User: The target is a DUF2147 domain-containing protein from Sphingomonadaceae, and the binder is an antibody Fv, numbered sequentially along each chain. Structures and effects alike are computed by a structure prediction model, and no experiment has confirmed any of them.

Target: MTKMMLMTAALTDAGTIATPSPLLGIWTEINGPGAARIEPCTKKPGRLCATGLARRAKGQPGQVETGLVLSDVTLEGPNLWRGTYHDGKRLLPATLRLMSPRVVEMKVCILMFCQTAKYARAA

Starting heavy and light chains: VH: QVQLQESGPGLVKPSQTLSLTCTVSGYSITNGEGWNWIRQHPGKGLEWIGYIALDGKTNYNPSLKSRVTISRDTSKNQFSLKLSSVTAADTAVYYCARQRNTLDYWGQGTLVTVSS VL: DVVMTQSPLSLPVTLGQPASISCRSSQSILEILGISVFEWFQQRPGQSPRLLIYGASNRASGVPDRFSGSGSGTDFTLKISRVEAEDVGVYYCYQLSEAPATFGQGTKLEIK

Structure prediction before any mutation:
């Protein structure tokens, strides 16, 4: 292992280079108020979590709101991830499908009833 | 066009097992939907019995759970209901229905009478 | 179990007049991304039930626009702006936000 390779890969395990997930980053809901950051889950580095970002309410200085929360997001297939949606009352199964590098679709279900929402990557 | 059709005996004796089949045409039952049984007693409302999902998992009404089995035969594009130990209280019109988010297609219904 | 209570149970209506049916749930009906897991069904005499309204307020395909649904939480309403003869039948509310799925006891709509 050369000094150049060590500098490039110094933050991973010995001798390997991790490929970052295409889901990482900040996403804003298309036609809706939500926004979230997707990042590795705390204490679960093989899984992704989505944390709702605060969104300032119009005309109310200092007020902060949070949005969508996903936990335990893992790859299920090509451009498809599975996770758990947190709505504050219940934990619901969810999937994320990457429609393009800049658009992801979330699907949330209870039993056989499902709804979808689309998110764009933040600039 | 999706069509659902119930079939089975219209008369069942008490303590026997009620057995019905729903034949689905114009749509494959393997396409990720819920396949439901619902019944309606004479002069009363609708009662959900349960469903079988694509992955073969079932969900049953707790009031019937000890007596109900829902199964499928994907080679015949059919799903079935068995209700054991029937009594006169199980006399009803039985419907099969597809759930694709909503219960959007229903069979025409078949009356099953439980009588000696 | 979530108990769905309809009112009234019998609804005689003069042809061409509005009709309103109420459904109250014993627990708040779950919303997924703002959509209630709540439906209305119509059963005409001698027929199978037919989906009328889904998500509390969305008309199913082929349903006339004189039908509308509203409500959230525990209180839901089906309205018919002008009752026609073909509207005779029994109307059921339905939830699947918590197993077992449950129906209201039905509202029989009749022309008086």
């Amino acid at each position: 292992m050369t000094k150049m390779m060590l500098m490039t890969a110094a933050l991973t395990d010995a001798g390997t280079i991790a490929t970052p997930s295409p889901l990482l980053g900040i996403w804003t809901e298309i036609n809706g108020p939500g926004a979230a950051r997707i990042e590795p889950c705390t204490k679960k580095p093989g899984r992704l979590c989505a944390t709702g970002l605060a969104r300032r309410a119009k005309g109310q200085p200092g007020q902060v709101e949070t949005g969508l929360v996903l936990s335990d997001v893992t790859l299920e297939g090509p451009n498809l991830w599975r996770g758990t949606y947190h709505d504050g009352k219940r934990l619901l199964p969810a999937t994320l499908r990457l429609m393009s590098p800049r658009v992801v679709e979330m699907k949330v279900c209870i039993l056989m009833f499902c709804q979808t929402a689309k998110y764009a990557r933040a600039a | 066009q999706v069509q659902l059709q119930e079939s089975g005996p219209g008369l069942v004796k008490p303590s026997q097992t009620l057995s019905l089949t729903c034949t689905v045409s114009g749509y494959s039952i393997t396409n990720g939907e819920g396949w439901n049984w619902i019944r309606q007693h004479p002069g009363k409302g609708l009662e959900w019995i349960g469903y079988i999902a694509l992955d073969g998992k079932t969900n049953y009404n707790p009031s019937l759970k000890s007596r109900v089995t829902i199964s499928r035969d994907t080679s015949k594009n059919q799903f079935s209901l068995k209700l054991s130990s029937v009594t006169a209280a199980d006399t009803a019109v039985y419907y099969c229905a597809r759930q694709r988010n909503t219960l959007d297609y229903w069979g025409q219904g078949t009356l099953v009478t439980v009588s000696s | 179990d979530v108990v769905m209570t309809q009112s009234p149970l019998s609804l005689p209506v003069t042809l061409g007049q509005p009709a309103s049916i109420s459904c109250r749930s014993s627990q708040s009906i779950l919303e997924i991304l703002g959509i209630s897991v709540f439906e209305w069904f119509q059963q005409r005499p001698g027929q199978s039930p037919r989906l009328l309204i889904y998500g509390a307020s969305n008309r199913a395909s082929g349903v006339p626009d004189r039908f509308s649904g509203s409500g959230s939480g525990t209180d839901f309403t089906l309205k018919i702006s002008r009752v026609e003869a073909e509207d005779v039948g029994v109307y059921y509310c339905y939830q699947l936000s918590e197993a077992p799925a449950t129906f209201g006891q039905g509202t029989k709509l009749e022309i008086k």

Does the light-chain p.Leu33Trp + p.Ala99Leu variant bind the target more tightly than the parent does?

Advisor: Yes, more tightly, by prediction. In CDR-L1, the parent's Leu33 lies against the target's Met106, Gln115 and Thr116. Trp33 keeps those contacts, adds Tyr85, Val108 and Ala117, and hydrogen-bonds to Tyr85. In CDR-L3, Ala99 only grazes the target's Leu111, whereas Leu99 sits firmly against it. Two contacts disappear: light-chain Leu30 with Leu92, and the backbone hydrogen bond from light-chain Ser97 to Arg90. A likely reason for the gain is the larger surface of the two new side chains, though their shares can't be separated. Both substitutions carry forward.

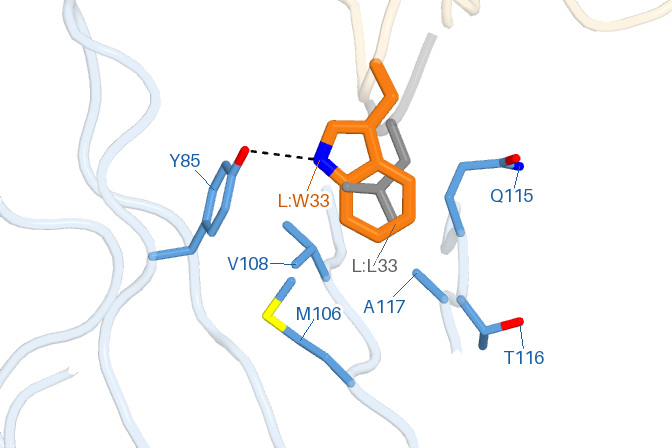
Light-chain p.Leu33Trp, with the old side chain in gray, the new one in orange and the target's Tyr85, Met106, Val108, Gln115, Thr116 and Ala117 in blue. Throughout, dashed lines are the polar contacts of just the one model drawn; the description keeps to bonds found in a majority of the models.

User: Next, I would like to know how light-chain p.Leu30Ile + p.Ile32Leu + p.Ser97Asp compares with the parent in its affinity for the target.

Advisor: It is predicted to fall far short of the parent. Before the change, Leu30 touches the target's Arg90 and Ile110, and Ile32, also in CDR-L1, nestles among Val108, Cys109, Ile110, Phe113 and Gln115. Ser97 in CDR-L3 only brushes Ile110. With all three substitutions, the model no longer places the binder reliably, so there are no new contacts to read. The changes at 30 and 32 merely swap similar greasy side chains, and nothing here shows which of the three does the damage. The parent stays as it was.

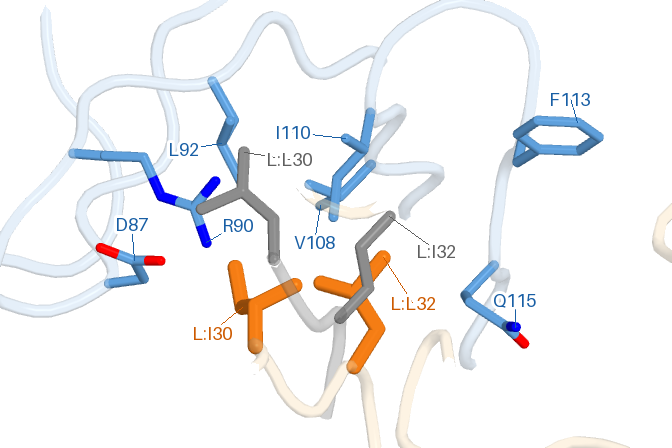
Light-chain p.Leu30Ile and p.Ile32Leu near the target's Asp87, Arg90, Leu92, Val108, Ile110, Phe113 and Gln115.

User: Rate light-chain p.Leu30Phe + p.Leu96Asn: helps, hurts, or neutral?

Advisor: Neutral, by prediction. Phe30 in CDR-L1 keeps the contacts Leu30 has with the target's Arg90 and Ile110. In CDR-L3, Leu96 rests on Leu111 and Met112, while the smaller, polar Asn96 just grazes Leu111. The lost contact at 96 may matter little here, or Phe30 may offset it; the pair can't tell us which. The parent is unchanged.

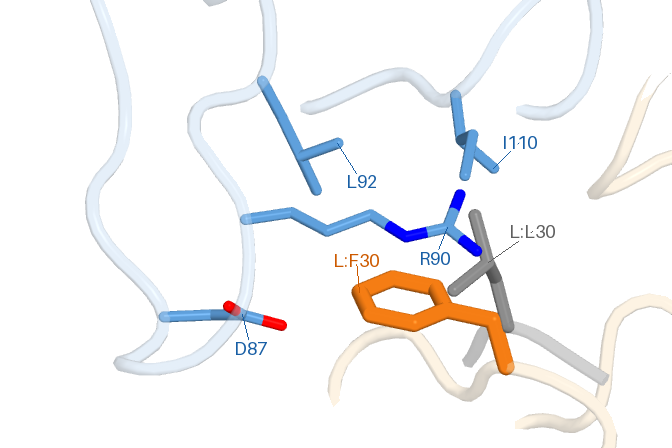
Light-chain p.Leu30Phe beside the target's Asp87, Arg90, Leu92 and Ile110.

User: Is heavy-chain p.Gly34Tyr + light-chain p.Leu30Val something I'd regret ordering, binding-wise?

Advisor: Probably; predicted binding gets worse. In CDR-H1, Gly34 scarcely meets the target's Met112, and Tyr34 gains a real contact with it. In CDR-L1, Val30 still touches Ile110 but loses Arg90, and the neighboring light-chain Val37 loses Ile110. Valine's shorter side chain may simply cover less of the target, but the heavy-chain change could also be to blame. The parent keeps Gly34 and Leu30.

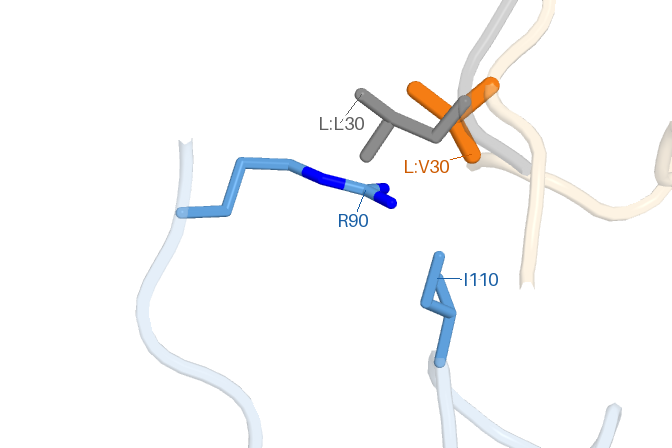
Light-chain p.Leu30Val beside the target's Arg90 and Ile110.

User: Does the light-chain p.Leu30Gln variant bind the target more tightly than the parent does?

Advisor: Yes, it is predicted to bind more tightly. Leu30 has only packing contacts with the target's Arg90 and Ile110. Gln30 stays against Ile110 and makes a hydrogen bond to Arg90. This substitution stands alone, so the gain belongs to it, probably because a polar side chain suits a charged arginine better than a greasy one does. Gln30 joins the parent.

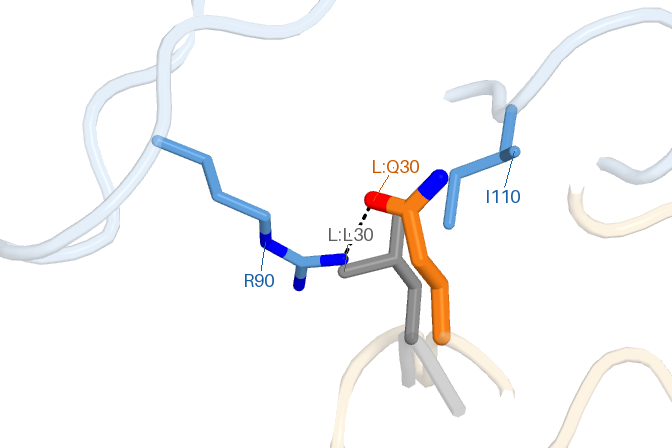
Light-chain p.Leu30Gln beside the target's Arg90 and Ile110.

User: How does light-chain p.Gln30Leu + p.Trp33Leu compare with the parent in its affinity for the target?

Advisor: It falls far short of the parent in the prediction. Leu30 regains packing against the target's Arg90 but gives up the hydrogen bond. Leu33 still touches Tyr85, Met106, Val108, Gln115 and Thr116, yet loses Ala117 and the hydrogen bond to Tyr85. Elsewhere, heavy-chain Glu33 loses its salt bridge with Lys107, and light-chain Glu31 its backbone hydrogen bond to Arg90. The lost polar links plausibly explain the drop, with no way to divide it between the two positions. Gln30 and Trp33 stay in the parent.

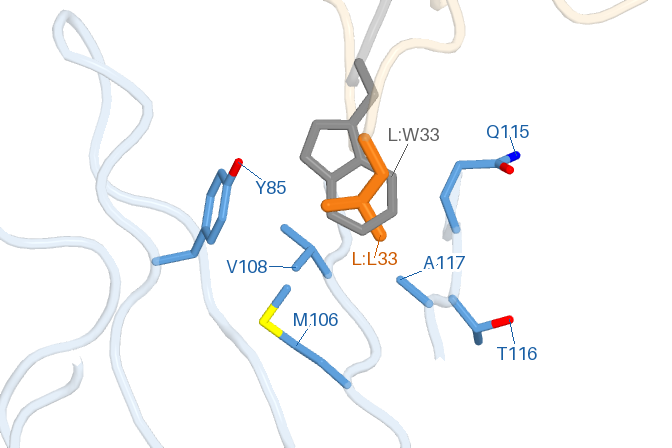
Light-chain p.Trp33Leu among the target's Tyr85, Met106, Val108, Gln115, Thr116 and Ala117.

User: Rate heavy-chain p.Gly34Ile + light-chain p.Ser36Ala: helps, hurts, or neutral?

Advisor: Hurts, by prediction. Ile34 in CDR-H1 settles against the target's Met112, which Gly34 hardly reaches. Ala36 in CDR-L1 skims Phe113 just as Ser36 does. Meanwhile, heavy-chain Glu33, next door to the isoleucine, loses its salt bridge with Lys107, and light-chain Leu96 loses Leu111. The missing charge pair may outweigh the new contact with Met112. The parent keeps Gly34 and Ser36.

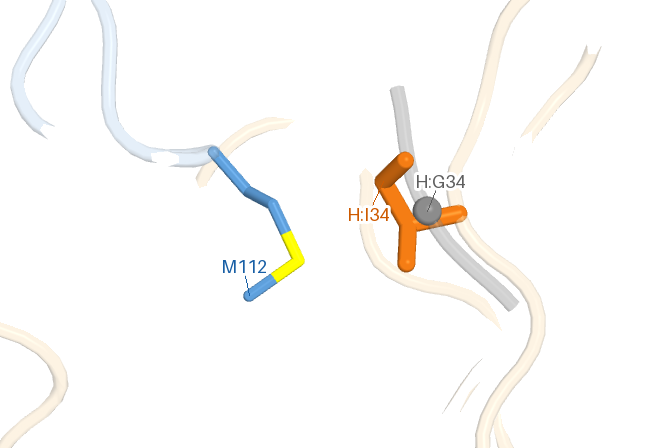
Heavy-chain p.Gly34Ile beside the target's Met112.

User: Is heavy-chain p.Leu54Lys + p.Asn101Lys + light-chain p.Val37Ala something I'd regret ordering, binding-wise?

Advisor: No, it is predicted to improve binding. The contacts don't readily explain why. In CDR-H2, Leu54 has no steady contact, and Lys54 comes close to the target's Lys107, a like charge that should not help by itself. In CDR-H3, Asn101 touches Phe113 and Cys114 and hydrogen-bonds to the backbone of Cys114; Lys101 only grazes Phe113. In CDR-L1, Ala37 keeps Phe113 but loses Ile110.

Around them, heavy-chain Glu33 gains Cys114, heavy-chain Asn36 gains Met112, and light-chain Leu96 trades Leu111 for Phe113, while light-chain Ile35 loses Phe113. The small alanine may let the chains settle differently, but no single substitution can be credited. All three carry forward.

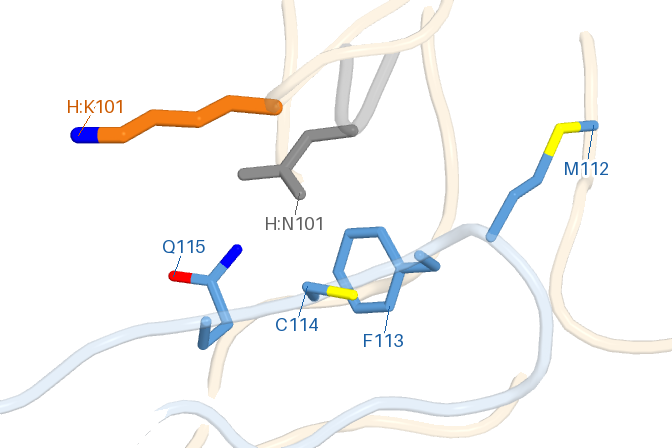
Heavy-chain p.Asn101Lys near the target's Met112, Phe113, Cys114 and Gln115.

User: Does the heavy-chain p.Tyr51Asn + light-chain p.Ile35Pro + p.Ala37Glu variant bind the target more tightly than the parent does?

Advisor: No, far less tightly, by prediction. In the parent, Tyr51 in CDR-H2 lies on the target's Met112, while Ile35 and Ala37 in CDR-L1 touch Gln115 and Phe113 respectively. With the three changes, the model finds no dependable placement for the binder. A charged glutamate facing Phe113 is a plausible problem, but proline or the loss of Tyr51 could be as harmful. The parent is unchanged.

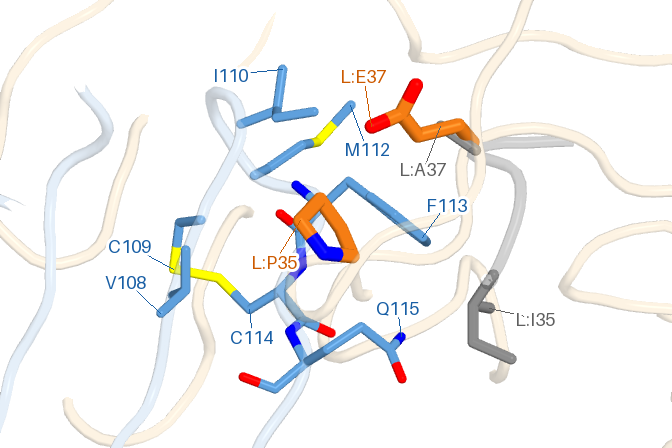
Light-chain p.Ile35Pro and p.Ala37Glu, laid onto the earlier design's pose, near the target's Val108, Cys109, Ile110, Met112, Phe113, Cys114 and Gln115.

User: How does heavy-chain p.Arg100Leu + light-chain p.Ile35Glu + p.Ala37Tyr compare with the parent in its affinity for the target?

Advisor: It falls far short of the parent, according to the prediction. Close up, that looks surprising: Tyr37 touches the target's Ile110 and Phe113 and hydrogen-bonds to the backbone of Phe113, and Glu35 still meets Gln115. In CDR-H3, Arg100 grazes Met112 and Leu100 grazes Phe113. Heavy-chain Gln99 gains Phe113, light-chain Ile32 gains Leu92 and light-chain Trp33 gains Tyr85. But heavy-chain Glu33 loses both its salt bridge with Lys107 and its contact with Cys114, and heavy-chain Asn36 loses Met112. Those heavy-chain losses may outweigh the local gains. The parent stands.

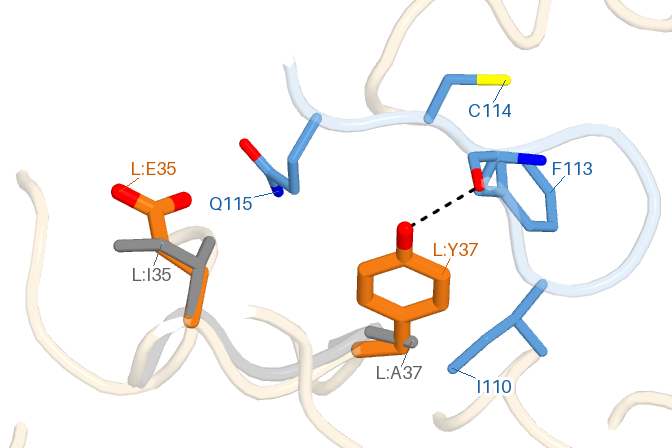
Light-chain p.Ala37Tyr and p.Ile35Glu near the target's Ile110, Phe113, Cys114 and Gln115.

User: Rate light-chain p.Gln30Leu + p.Leu96Gly: helps, hurts, or neutral?

Advisor: Hurts, and by a large margin in the prediction. Leu30 keeps the target's Ile110 but loses the hydrogen bond to Arg90. Gly96, with no side chain to offer, gives up Met112 and Phe113 and only skims Leu111. New contacts appear: heavy-chain Gln99 hydrogen-bonds to the backbone of Met112, heavy-chain Lys101 hydrogen-bonds to Thr116, and light-chain Trp33 touches Tyr85. They evidently don't compensate. Losing polar contact at 30 and greasy contact at 96 may both contribute. The parent keeps Gln30 and Leu96.

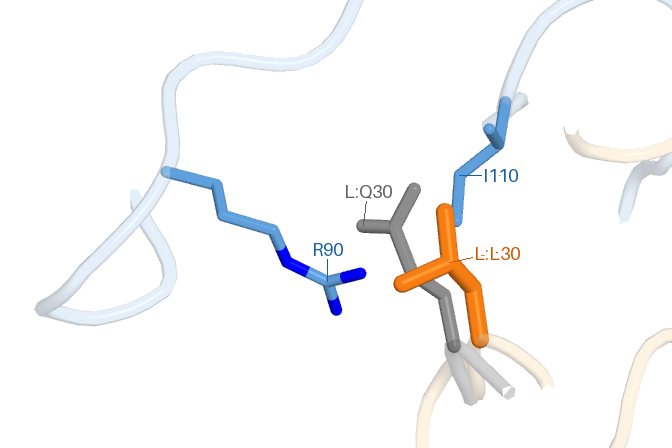
Light-chain p.Gln30Leu beside the target's Arg90 and Ile110.

User: Is heavy-chain p.Glu33Phe + light-chain p.Trp33Phe + p.Ala37Phe something I'd regret ordering, binding-wise?

Advisor: Probably; predicted binding gets far worse. Heavy-chain Glu33 touches the target's Lys107, Met112 and Cys114 and forms a salt bridge with Lys107; Phe33 merely grazes Met112. Light-chain Phe33 holds most of tryptophan's packing but not its hydrogen bond to Tyr85. Phe37 spreads over Ile110, Phe113, Cys114 and Gln115, more than Ala37 reaches. Even so, the added greasy contact doesn't rescue the design, perhaps because phenylalanine cannot pair with a lysine's charge as glutamate does. The three effects remain entangled, and the parent is unchanged.

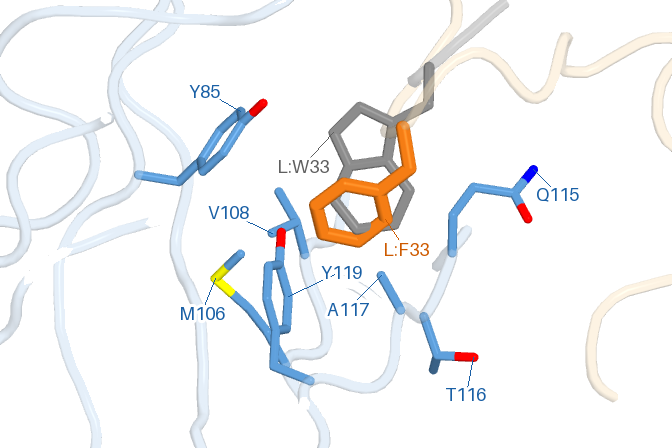
Light-chain p.Trp33Phe among the target's Tyr85, Met106, Val108, Gln115, Thr116, Ala117 and Tyr119.

User: Does the heavy-chain p.Asn36Val + light-chain p.Ala37Trp variant bind the target more tightly than the parent does?

Advisor: No, it is predicted to bind far less tightly. In CDR-H1, Asn36 rests on the target's Met112, and Val36 has no steady contact. Trp37 keeps Phe113 and adds Gln115. Heavy-chain Lys101 also gains a hydrogen bond to Gln115, but heavy-chain Glu33 loses its salt bridge with Lys107 and its contacts with Met112 and Cys114. The bulky tryptophan may disturb the heavy chain's fit, though Val36 could share the blame. Asn36 and Ala37 remain.

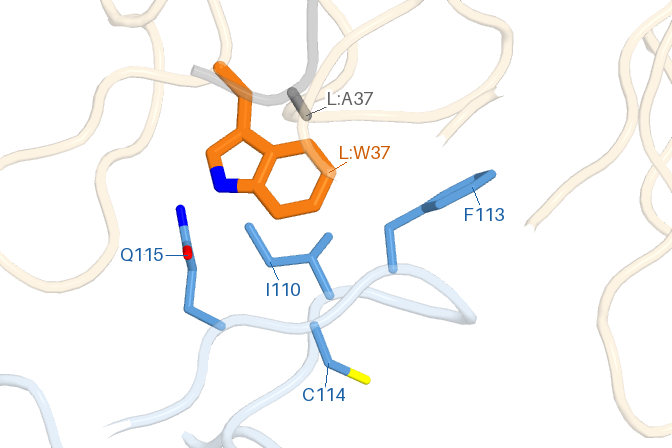
Light-chain p.Ala37Trp near the target's Ile110, Phe113, Cys114 and Gln115.

User: How does light-chain p.Ile35Val compare with the parent in its affinity for the target?

Advisor: It matches the parent closely in the prediction. Ile35 touches the target's Gln115; Val35 does too, and also reaches Phe113. The two side chains are similar in size and greasiness, which probably explains the small effect. The parent keeps Ile35.

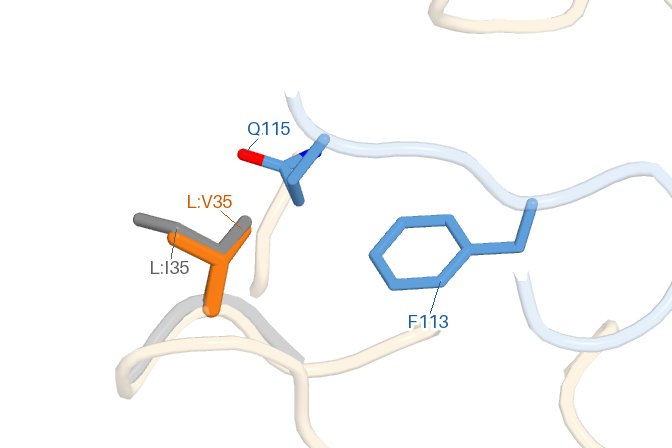
Light-chain p.Ile35Val beside the target's Phe113 and Gln115.

User: Which design is the best overall, then?

Advisor: The parent as it stands after the heavy-chain p.Leu54Lys + p.Asn101Lys + light-chain p.Val37Ala trial. It also carries light-chain Gln30, Trp33 and Leu99, and is predicted to bind far better than the start.

Best heavy and light chains: VH: QVQLQESGPGLVKPSQTLSLTCTVSGYSITNGEGWNWIRQHPGKGLEWIGYIAKDGKTNYNPSLKSRVTISRDTSKNQFSLKLSSVTAADTAVYYCARQRKTLDYWGQGTLVTVSS VL: DVVMTQSPLSLPVTLGQPASISCRSSQSIQEIWGISAFEWFQQRPGQSPRLLIYGASNRASGVPDRFSGSGSGTDFTLKISRVEAEDVGVYYCYQLSELPATFGQGTKLEIK

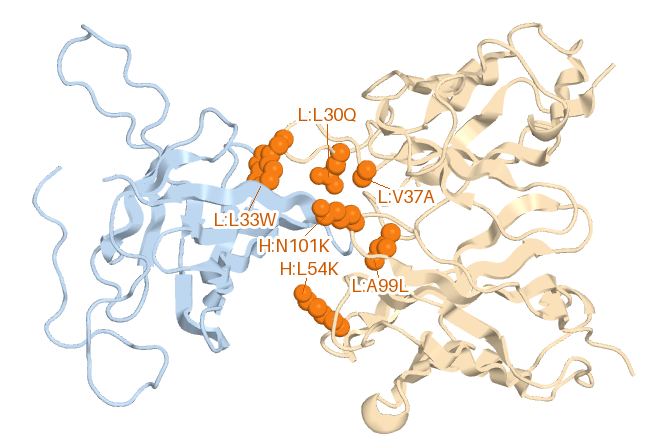
The whole complex, target pale blue and binder pale orange, with the side chains that differ from the start as orange spheres.

User: What does this target want from a binder?

Advisor: The predictions favor a light chain that lays CDR-L1 along the target's strands, with heavy-chain support around Lys107 and Met112. The clearest lesson is at light-chain 30: glutamine, able to hydrogen-bond to Arg90 while touching Ile110, beats leucine when changed alone.

At light-chain 33, tryptophan is favored for its broad contact and its link to Tyr85; leucine and phenylalanine both appear in much weaker variants, but never alone. Light-chain 35 accepts isoleucine or valine, while proline and glutamate occur only in failing combinations. Light-chain 37 seems to favor small alanine: glutamate, tyrosine, phenylalanine and tryptophan all accompany large predicted losses, always with other changes. Leucine at light-chain 96 offers greasy contact, but its importance is unsettled, since asparagine is tolerated in one pairing and glycine fares badly in another.

On the heavy chain, keep an acidic Glu33 facing Lys107; several weaker variants lose that salt bridge. Keep Gly34 too, as tyrosine and isoleucine both gain Met112 yet come with worse predictions. Lys54 and Lys101 belong to a favorable set, but their own value is unproven. Above all, avoid buying extra greasy contact at the cost of these polar links.